A nanobody against a bifunctional isochorismate lyase/aryl carrier protein

An aspartate in a short helix sat at the heart of this binding site, with a phenylalanine beside it and more acidic residues all around. It belongs to a bifunctional isochorismate lyase/aryl carrier protein from Actinomycetes, and the sequence used here may be just one domain of that protein. Every structure and every change in binding described below came from a computer model, and none was measured.

The target: MSDDSTLTRDGVRAEIAELLYEDPAELTDDEDLVDFGLDSVRIMSLVERWRKRGVKITFAELAERSTLAEWWEVLEAR

The starting nanobody: DVQLQASGGGSVQAGGSLRLSCVASQNILSFNNMGWYRQVPGSQRERVALIGKKRIAYAGSVEGRFTISRDNAKNSIYLQMNNLKPEDSAVYYCRALGDDLYWGQGTQVTVSS

Backbone model:
């Protein structure tokens, strides 16, 4: 299966951590992403990147949620 | 252009205290978060404490002993380090995350047993 079109929890963790200049191991499932440094510009960058890979996700769906666990619940359904 | 100036390092006996300061060249409320990181030679920098918009986080090894704080009027963050241990010896760096990542100069902390 092509990895370019399929998201995984660990892949999402790595992409978020990269944007925040953090080791993925520092981003636990329950860490508050905003306090970790995630902002609207970075969220939109992730949305844009994932939509180009075919993921049907919106900024609002992610921005309403504060943790990786919550993000993964939305993303895995897509 | 963002500049972070860290100070307050030094030598202390185990059980002692030090207070680190970091002064930013701009309004620190404009950053997404700020924090203190430390590094021993041959190792990666590790996060010690982070102060964000809503909450503060600490590395498990320093929780209960270190306190990060913010003074918006002085564009500064601080790290109060109590009950210091030899394993706390490292170069300590101030970090700010905004549009980009900014690091201050390191300040050496040396804890003798």
């Amino acid at each position: 299966m092509s990895d370019d079109s399929t998201l995984t929890r660990d892949g999402v963790r790595a992409e978020i951590a990269e944007l925040l200049y953090e080791d993925p191991a520092e981003l636990t499932d329950d860490e508050d992403l905003v306090d970790f440094g995630l902002d609207s510009v970075r969220i939109m960058s992730l949305v844009e990147r994932w939509r180009k890979r075919g993921v049907k996700i919106t900024f609002a769906e992610l921005a309403e949620r504060s943790t990786l666990a919550e993000w993964w619940e939305v993303l895995e359904a897509r | 252009d963002v500049q972070l100036q860290a100070s307050g390092g030094g030598s202390v006996q185990a059980g002692g205290s030090l207070r680190l300061s970091c002064v930013a060249s701009q309004n620190i409320l404009s950053f997404n978060n700020m924090g203190w990181y430390r590094q021993v030679p041959g190792s990666q920098r590790e996060r010690v404490a982070l102060i964000g918009k809503k909450r503060i986080a600490y590395a498990g090894s320093v929780e209960g002993r270190f306190t990060i704080s913010r003074d918006n009027a002085k564009n500064s963050i601080y790290l109060q380090m109590n009950n210091l241990k030899p394993e706390d010896s490292a170069v300590y760096y101030c970090r700010a995350l905004g549009d980009d990542l900014y690091w201050g100069q390191g300040t050496q902390v040396t804890v003798s047993s």

Residues are numbered sequentially along each chain, without an antibody numbering scheme. The aspartate was the target's D35, and the nanobody's CDR2 loop offered it backbone hydrogen bonds from K53, K54 and R55. CDR1 met the target's D35, F36, G37 and D39, while CDR3 lay against its L20, Y21, E22 and R42. Each variant was made from the best design so far, the parent, and compared with it. All swaps were in the nanobody.

The first variant, L50->H + A57->H + L101->P, came out ahead in the prediction. In CDR2, L50 had only grazed the target's E22 and D35, whereas H50 rested against F36. A57 had no lasting contact, but H57 reached the target's E31 and hydrogen bonded to it. In CDR3, proline leaned on the target's Y21 as leucine had. The binder's K54 also gained a salt bridge to D32. The three swaps shared the credit, and this variant became the parent.

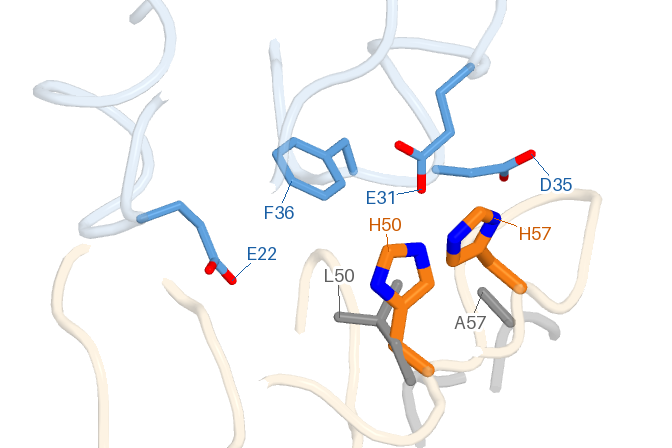
L50->H and A57->H near the target's E22, E31, D35 and F36, with old side chains in gray, new ones in orange and target residues in blue. These views use one predicted model apiece and draw its polar contacts as dashes; the text goes by what most predictions agree on, which may be fewer bonds.

R95->K + L97->F + P101->K, all in CDR3, was strongly disfavored by the calculation. In the parent, R95 formed a salt bridge with the target's E22 and hydrogen bonded to the backbone of L20 and Y21, while L97 and P101 covered Y21. The model could not place the variant with confidence, and no single swap could be blamed.

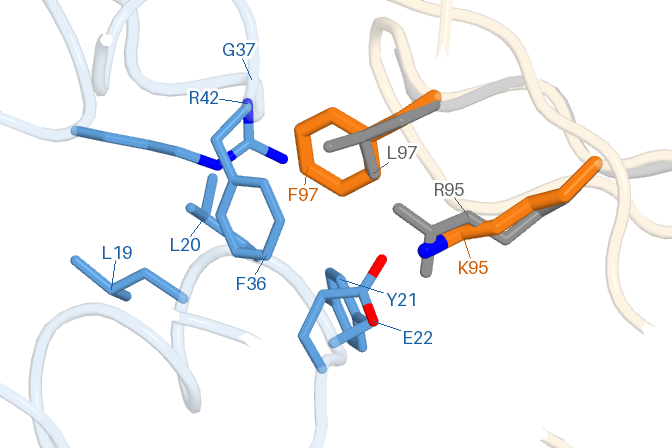
R95->K and L97->F laid onto the parent's pose, by the target's L20, Y21 and E22.

H50->R was predicted to weaken binding. Arginine kept histidine's contact with the target's F36 and added salt bridges to E31 and D35, seemingly ideal on an acidic surface. But the nanobody's framework residue R47 lost its own hold on E31 and F36, suggesting that the new arginine competed with a neighbor.

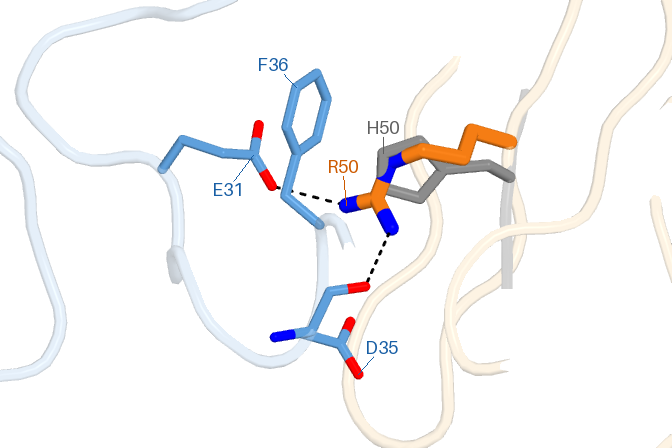
H50->R among the target's E31, D35 and F36.

With N32->Y in CDR1, the nanobody was expected to be a much weaker binder. Asparagine had lain against the target's G37, hydrogen bonding to its backbone and to D39. The tyrosine variant had no reliable pose. Glycine lets a partner approach the backbone closely, and a ring probably did not fit that approach.

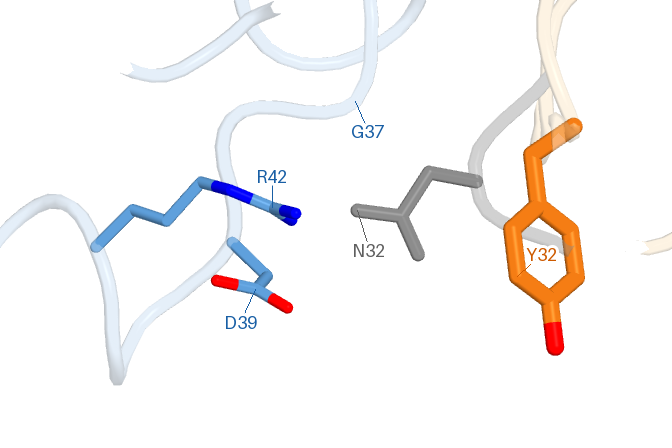
N32->Y by the target's G37, D39 and R42.

L97->I fell far behind in the prediction. Leucine had nestled against the target's L20 and Y21, but isoleucine only brushed L20 and R42. The two are equally large and greasy, so shape was the likely cause: isoleucine branches closer to the backbone and fills space differently.

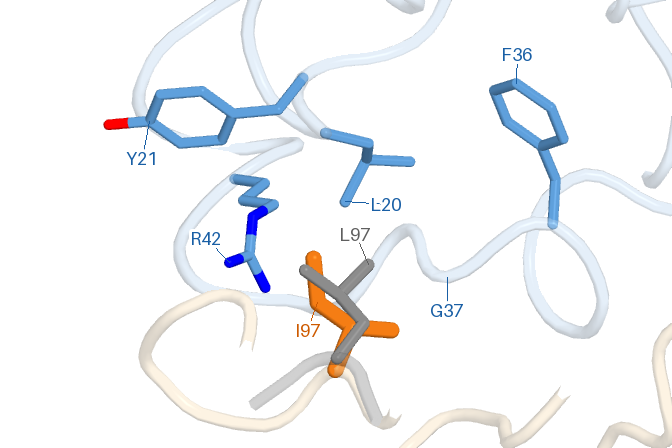
L97->I near the target's L20, Y21 and R42.

The calculation heavily disfavored R95->I. Isoleucine has neither the charge to pair with the target's E22 nor side-chain donors for the backbone of L20 and Y21. Losing both of arginine's roles plausibly explained why no dependable complex emerged.

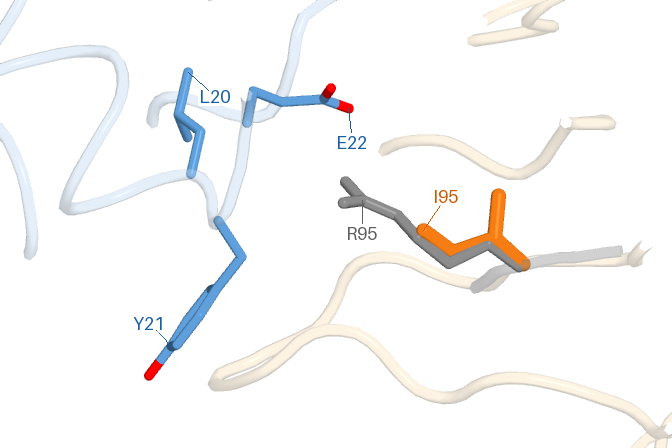
R95->I laid onto the parent's pose, facing the target's L20, Y21 and E22.

N32->W was predicted to weaken binding sharply. As with tyrosine, the model found no convincing pose. Tryptophan can donate a hydrogen bond, but its double ring was presumably too bulky to stand in for asparagine at the target's G37 and D39.

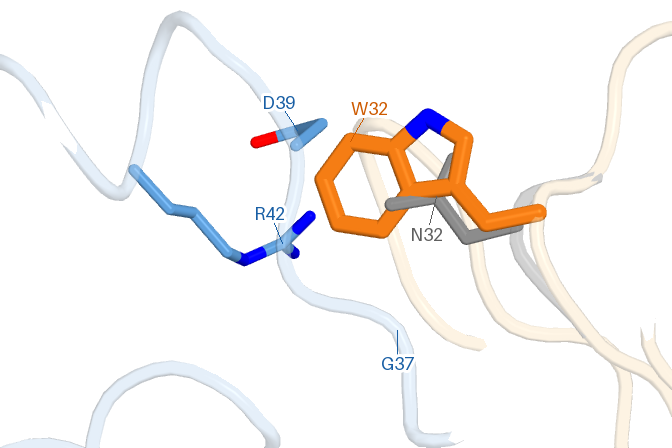
N32->W laid onto the parent's pose, by the target's G37, D39 and R42.

P101->I also came out far behind in the prediction. Isoleucine still touched the target's Y21, but the binder's nearby D99 lost a backbone hydrogen bond to R42. Proline restricts the backbone and may have held CDR3 in a useful shape, though the contacts alone hardly explained so large a drop.

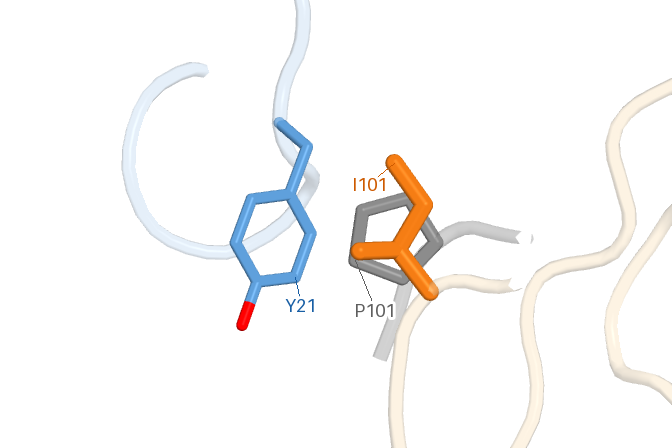
P101->I against the target's Y21.

L97->Y gave what was expected to be a far weaker binder. Leucine's fit against the target's L20 and Y21 gave way to an uncertain pose. A long, flat ring with a polar tip was probably a poor match for that small nonpolar patch.

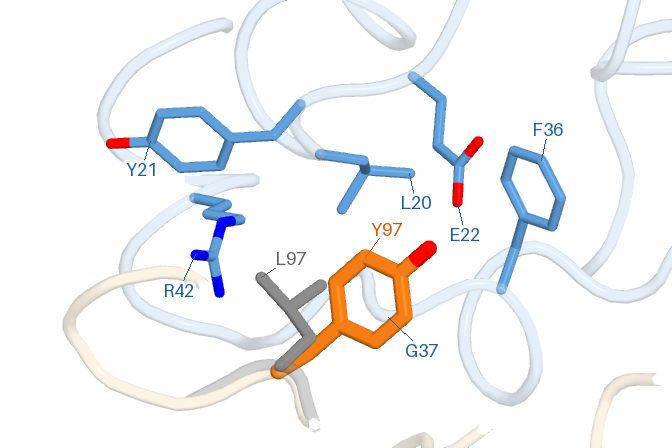
L97->Y laid onto the parent's pose, near the target's L20, Y21 and G37.

G52->S + R95->K + L97->S was strongly disfavored by the calculation. G52, in CDR2, had only skimmed the target's D35. Lysine kept the charge at 95 but had less hydrogen-bonding reach than arginine, and serine at 97 offered little to cover the target's L20 and Y21. The variant could not be placed reliably, and any of the swaps might have contributed.

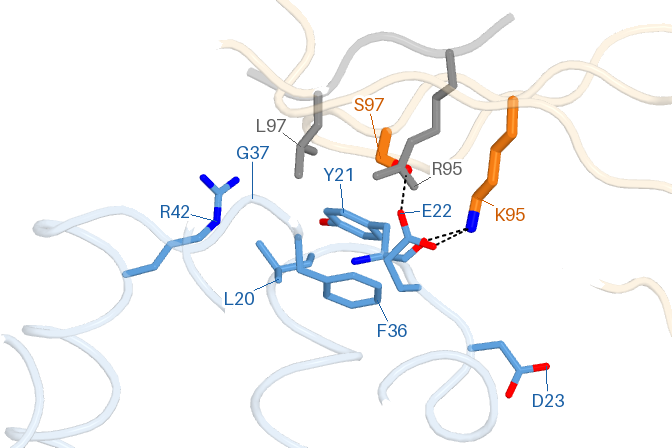
R95->K and L97->S by the target's L20, Y21 and E22.

K54->S left predicted binding essentially unchanged, so the parent stayed. Serine gave up lysine's salt bridge to the target's D32, kept the backbone hydrogen bond to D35 and added another to D35 from its hydroxyl. The trade appeared even, implying that this CDR2 position could manage without a positive charge.

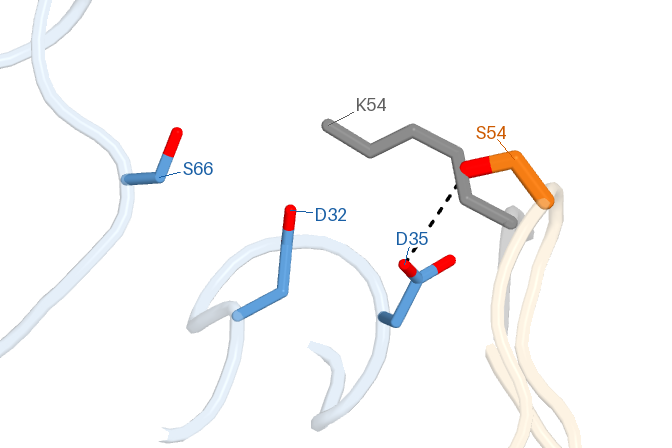
K54->S near the target's D32 and D35.

K54->R was predicted to strengthen binding. Arginine preserved lysine's links to the target's D32 and D35 and also lay against D32 and V34. That extra contact was the likely benefit, even though the binder's H50 slipped away from F36. This variant became the parent.

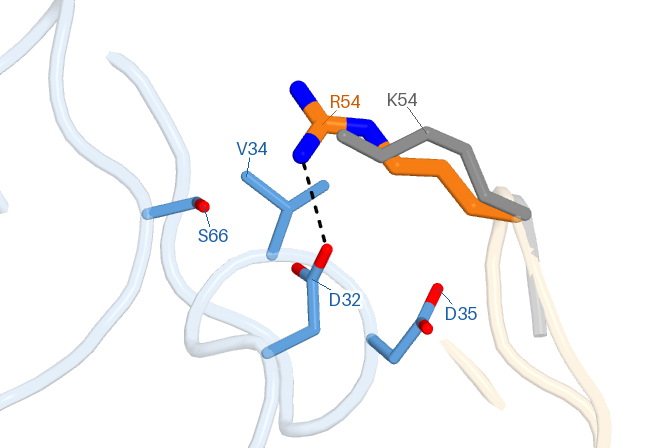
K54->R by the target's D32, V34 and D35.

H50->L, a return to the starting residue, was favored by the calculation. Histidine by now only grazed the target's D35, while leucine settled against F36, a natural partner for a nonpolar side chain. The binder's H57 also met F36, and R47 gained a salt bridge to E22, although the framework's E46 came close to the target's like-charged E26. Leucine had not packed this way at the start, so its fit seemed to depend on the other swaps. It was carried into the new parent.

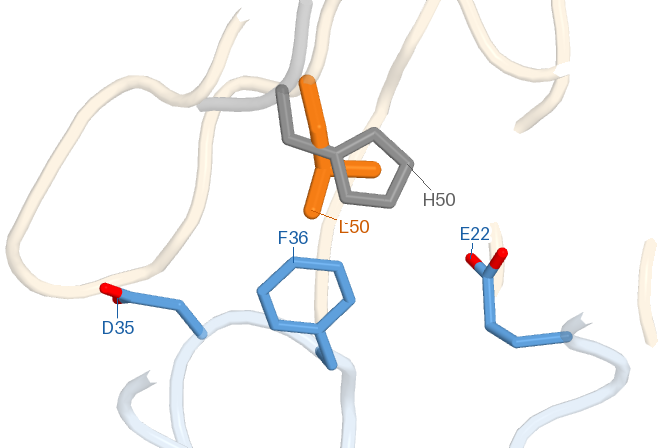
H50->L near the target's E22, D35 and F36.

R54->D came out behind in the prediction. Arginine had engaged the target's D32, V34 and D35, but aspartate made no steady contact. The binder's K53 and R55 lost their backbone hydrogen bonds to D35 too, and N32 lost its bond to G37. Repulsion from the target's aspartates probably pushed the loop away.

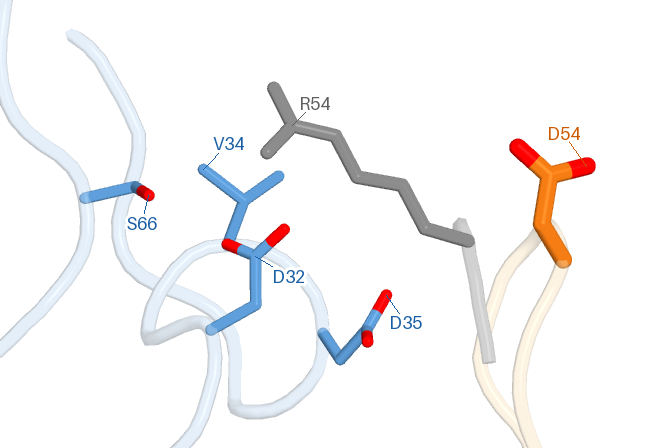
R54->D near the target's D32, V34 and D35.

N32->H + L50->W + R55->H was expected to be a much weaker binder. H32 still reached the target's G37 and D39 but lacked asparagine's hydrogen bond to the G37 backbone. W50 stayed on F36, and H55 added contacts with D32 and D35. The lost bond, the added bulk or the removed positive charge could each have mattered, and the new contacts evidently did not compensate.

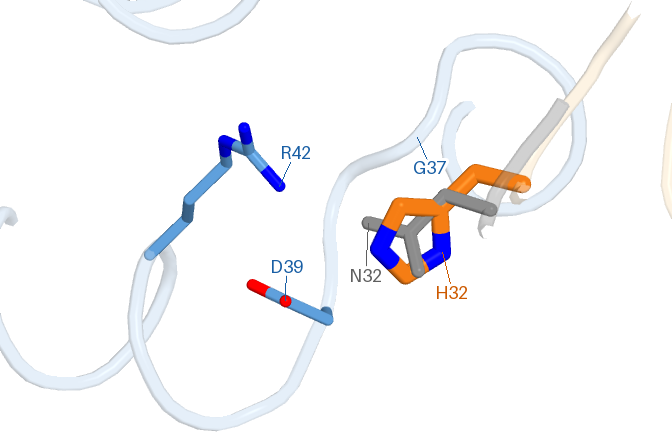
N32->H by the target's G37, D39 and R42.

For N33->Y + R55->G + P101->R, the calculation predicted a severe weakening of binding. N33, in CDR1, had hydrogen bonded to the target's backbone at D35 and F36, R55 had bonded to D35 through its own backbone, and P101 had rested on Y21. With all three CDRs altered and no trustworthy pose, the cause remained unresolved.

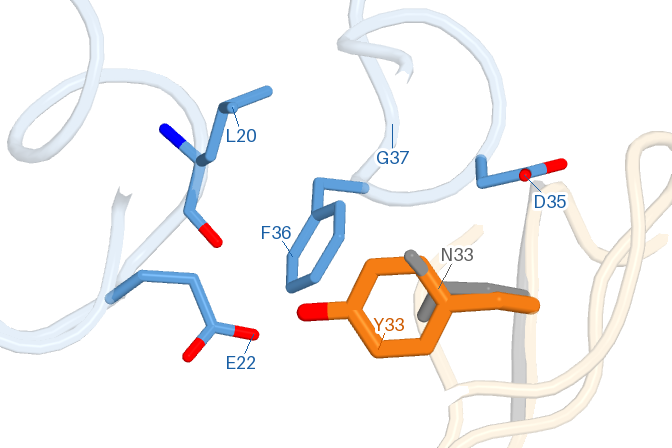
N33->Y laid onto the parent's pose, near the target's D35, F36 and G37.

L97->F on its own landed far behind in the prediction. Phenylalanine kept contact with the target's Y21 but lost L20, and the binder's R95 lost its hydrogen bond to the Y21 backbone. The ring seemed to disturb its neighbor as well as fitting less well than leucine.

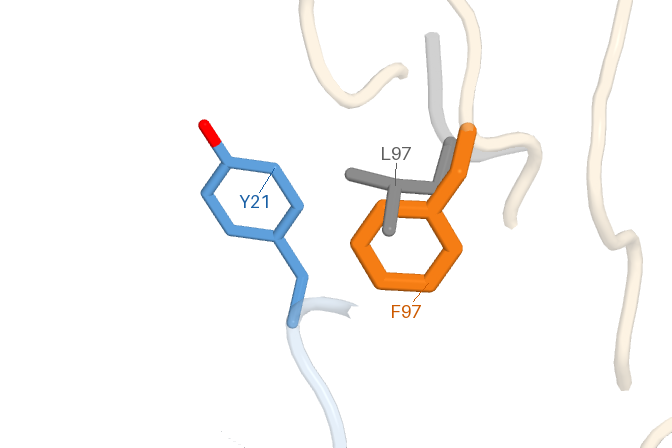
L97->F by the target's Y21, with the parent laid onto the new pose.

N32->F + G52->S + G98->A was heavily disfavored by the calculation, and its pose was uncertain. Phenylalanine could not make asparagine's hydrogen bonds to the target's G37 and D39, and the other swaps added side chains to glycines beside D35 and R42. Earlier rings at 32 made that swap a suspect, but the effects were not separated.

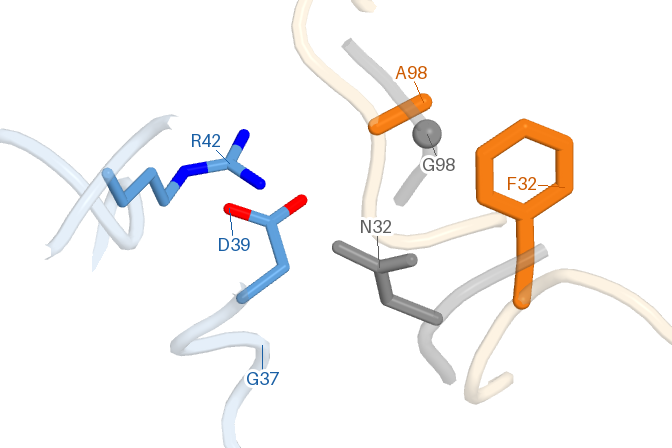
N32->F and G98->A laid onto the parent's pose, by the target's G37, D39 and R42.

The best design overall was the parent produced by H50->L, which differed from the start by K54->R + A57->H + L101->P. It came out far ahead of the starting nanobody in the prediction, with a confidently modelled interface in which H57 now lay against the target's D35 and F36.

The final nanobody: DVQLQASGGGSVQAGGSLRLSCVASQNILSFNNMGWYRQVPGSQRERVALIGKRRIHYAGSVEGRFTISRDNAKNSIYLQMNNLKPEDSAVYYCRALGDDPYWGQGTQVTVSS

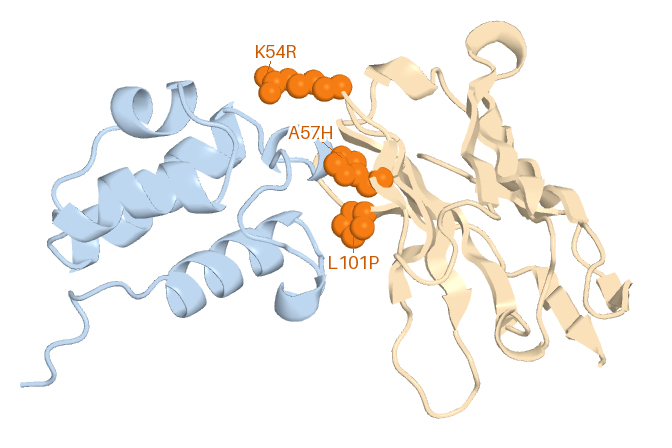
The final complex, with the target in pale blue, the nanobody in pale orange and the side chains that differ from the start as orange spheres.

For this target, the predictions favored precise fits in CDR1 and CDR3. They called for a small amide at binder position 32 against the target's G37 and D39, arginine at 95 for E22 and the adjacent backbone, and leucine at 97 on L20 and Y21. Proline at 101 was preferred to isoleucine. N33 and G98 also supplied hydrogen bonds, though neither was tested alone.

CDR2 allowed more choice. The calculations favored keeping its backbone on the target's D35, with arginine at 54 reaching D32 and V34, and leucine at 50 on F36 alongside histidine at 57. They argued against rings at 32 or 97, isoleucine at 95, 97 or 101, and a negative charge at 54. Even on this acidic surface, added positive charge needed the right place, and position 50 was better left without it.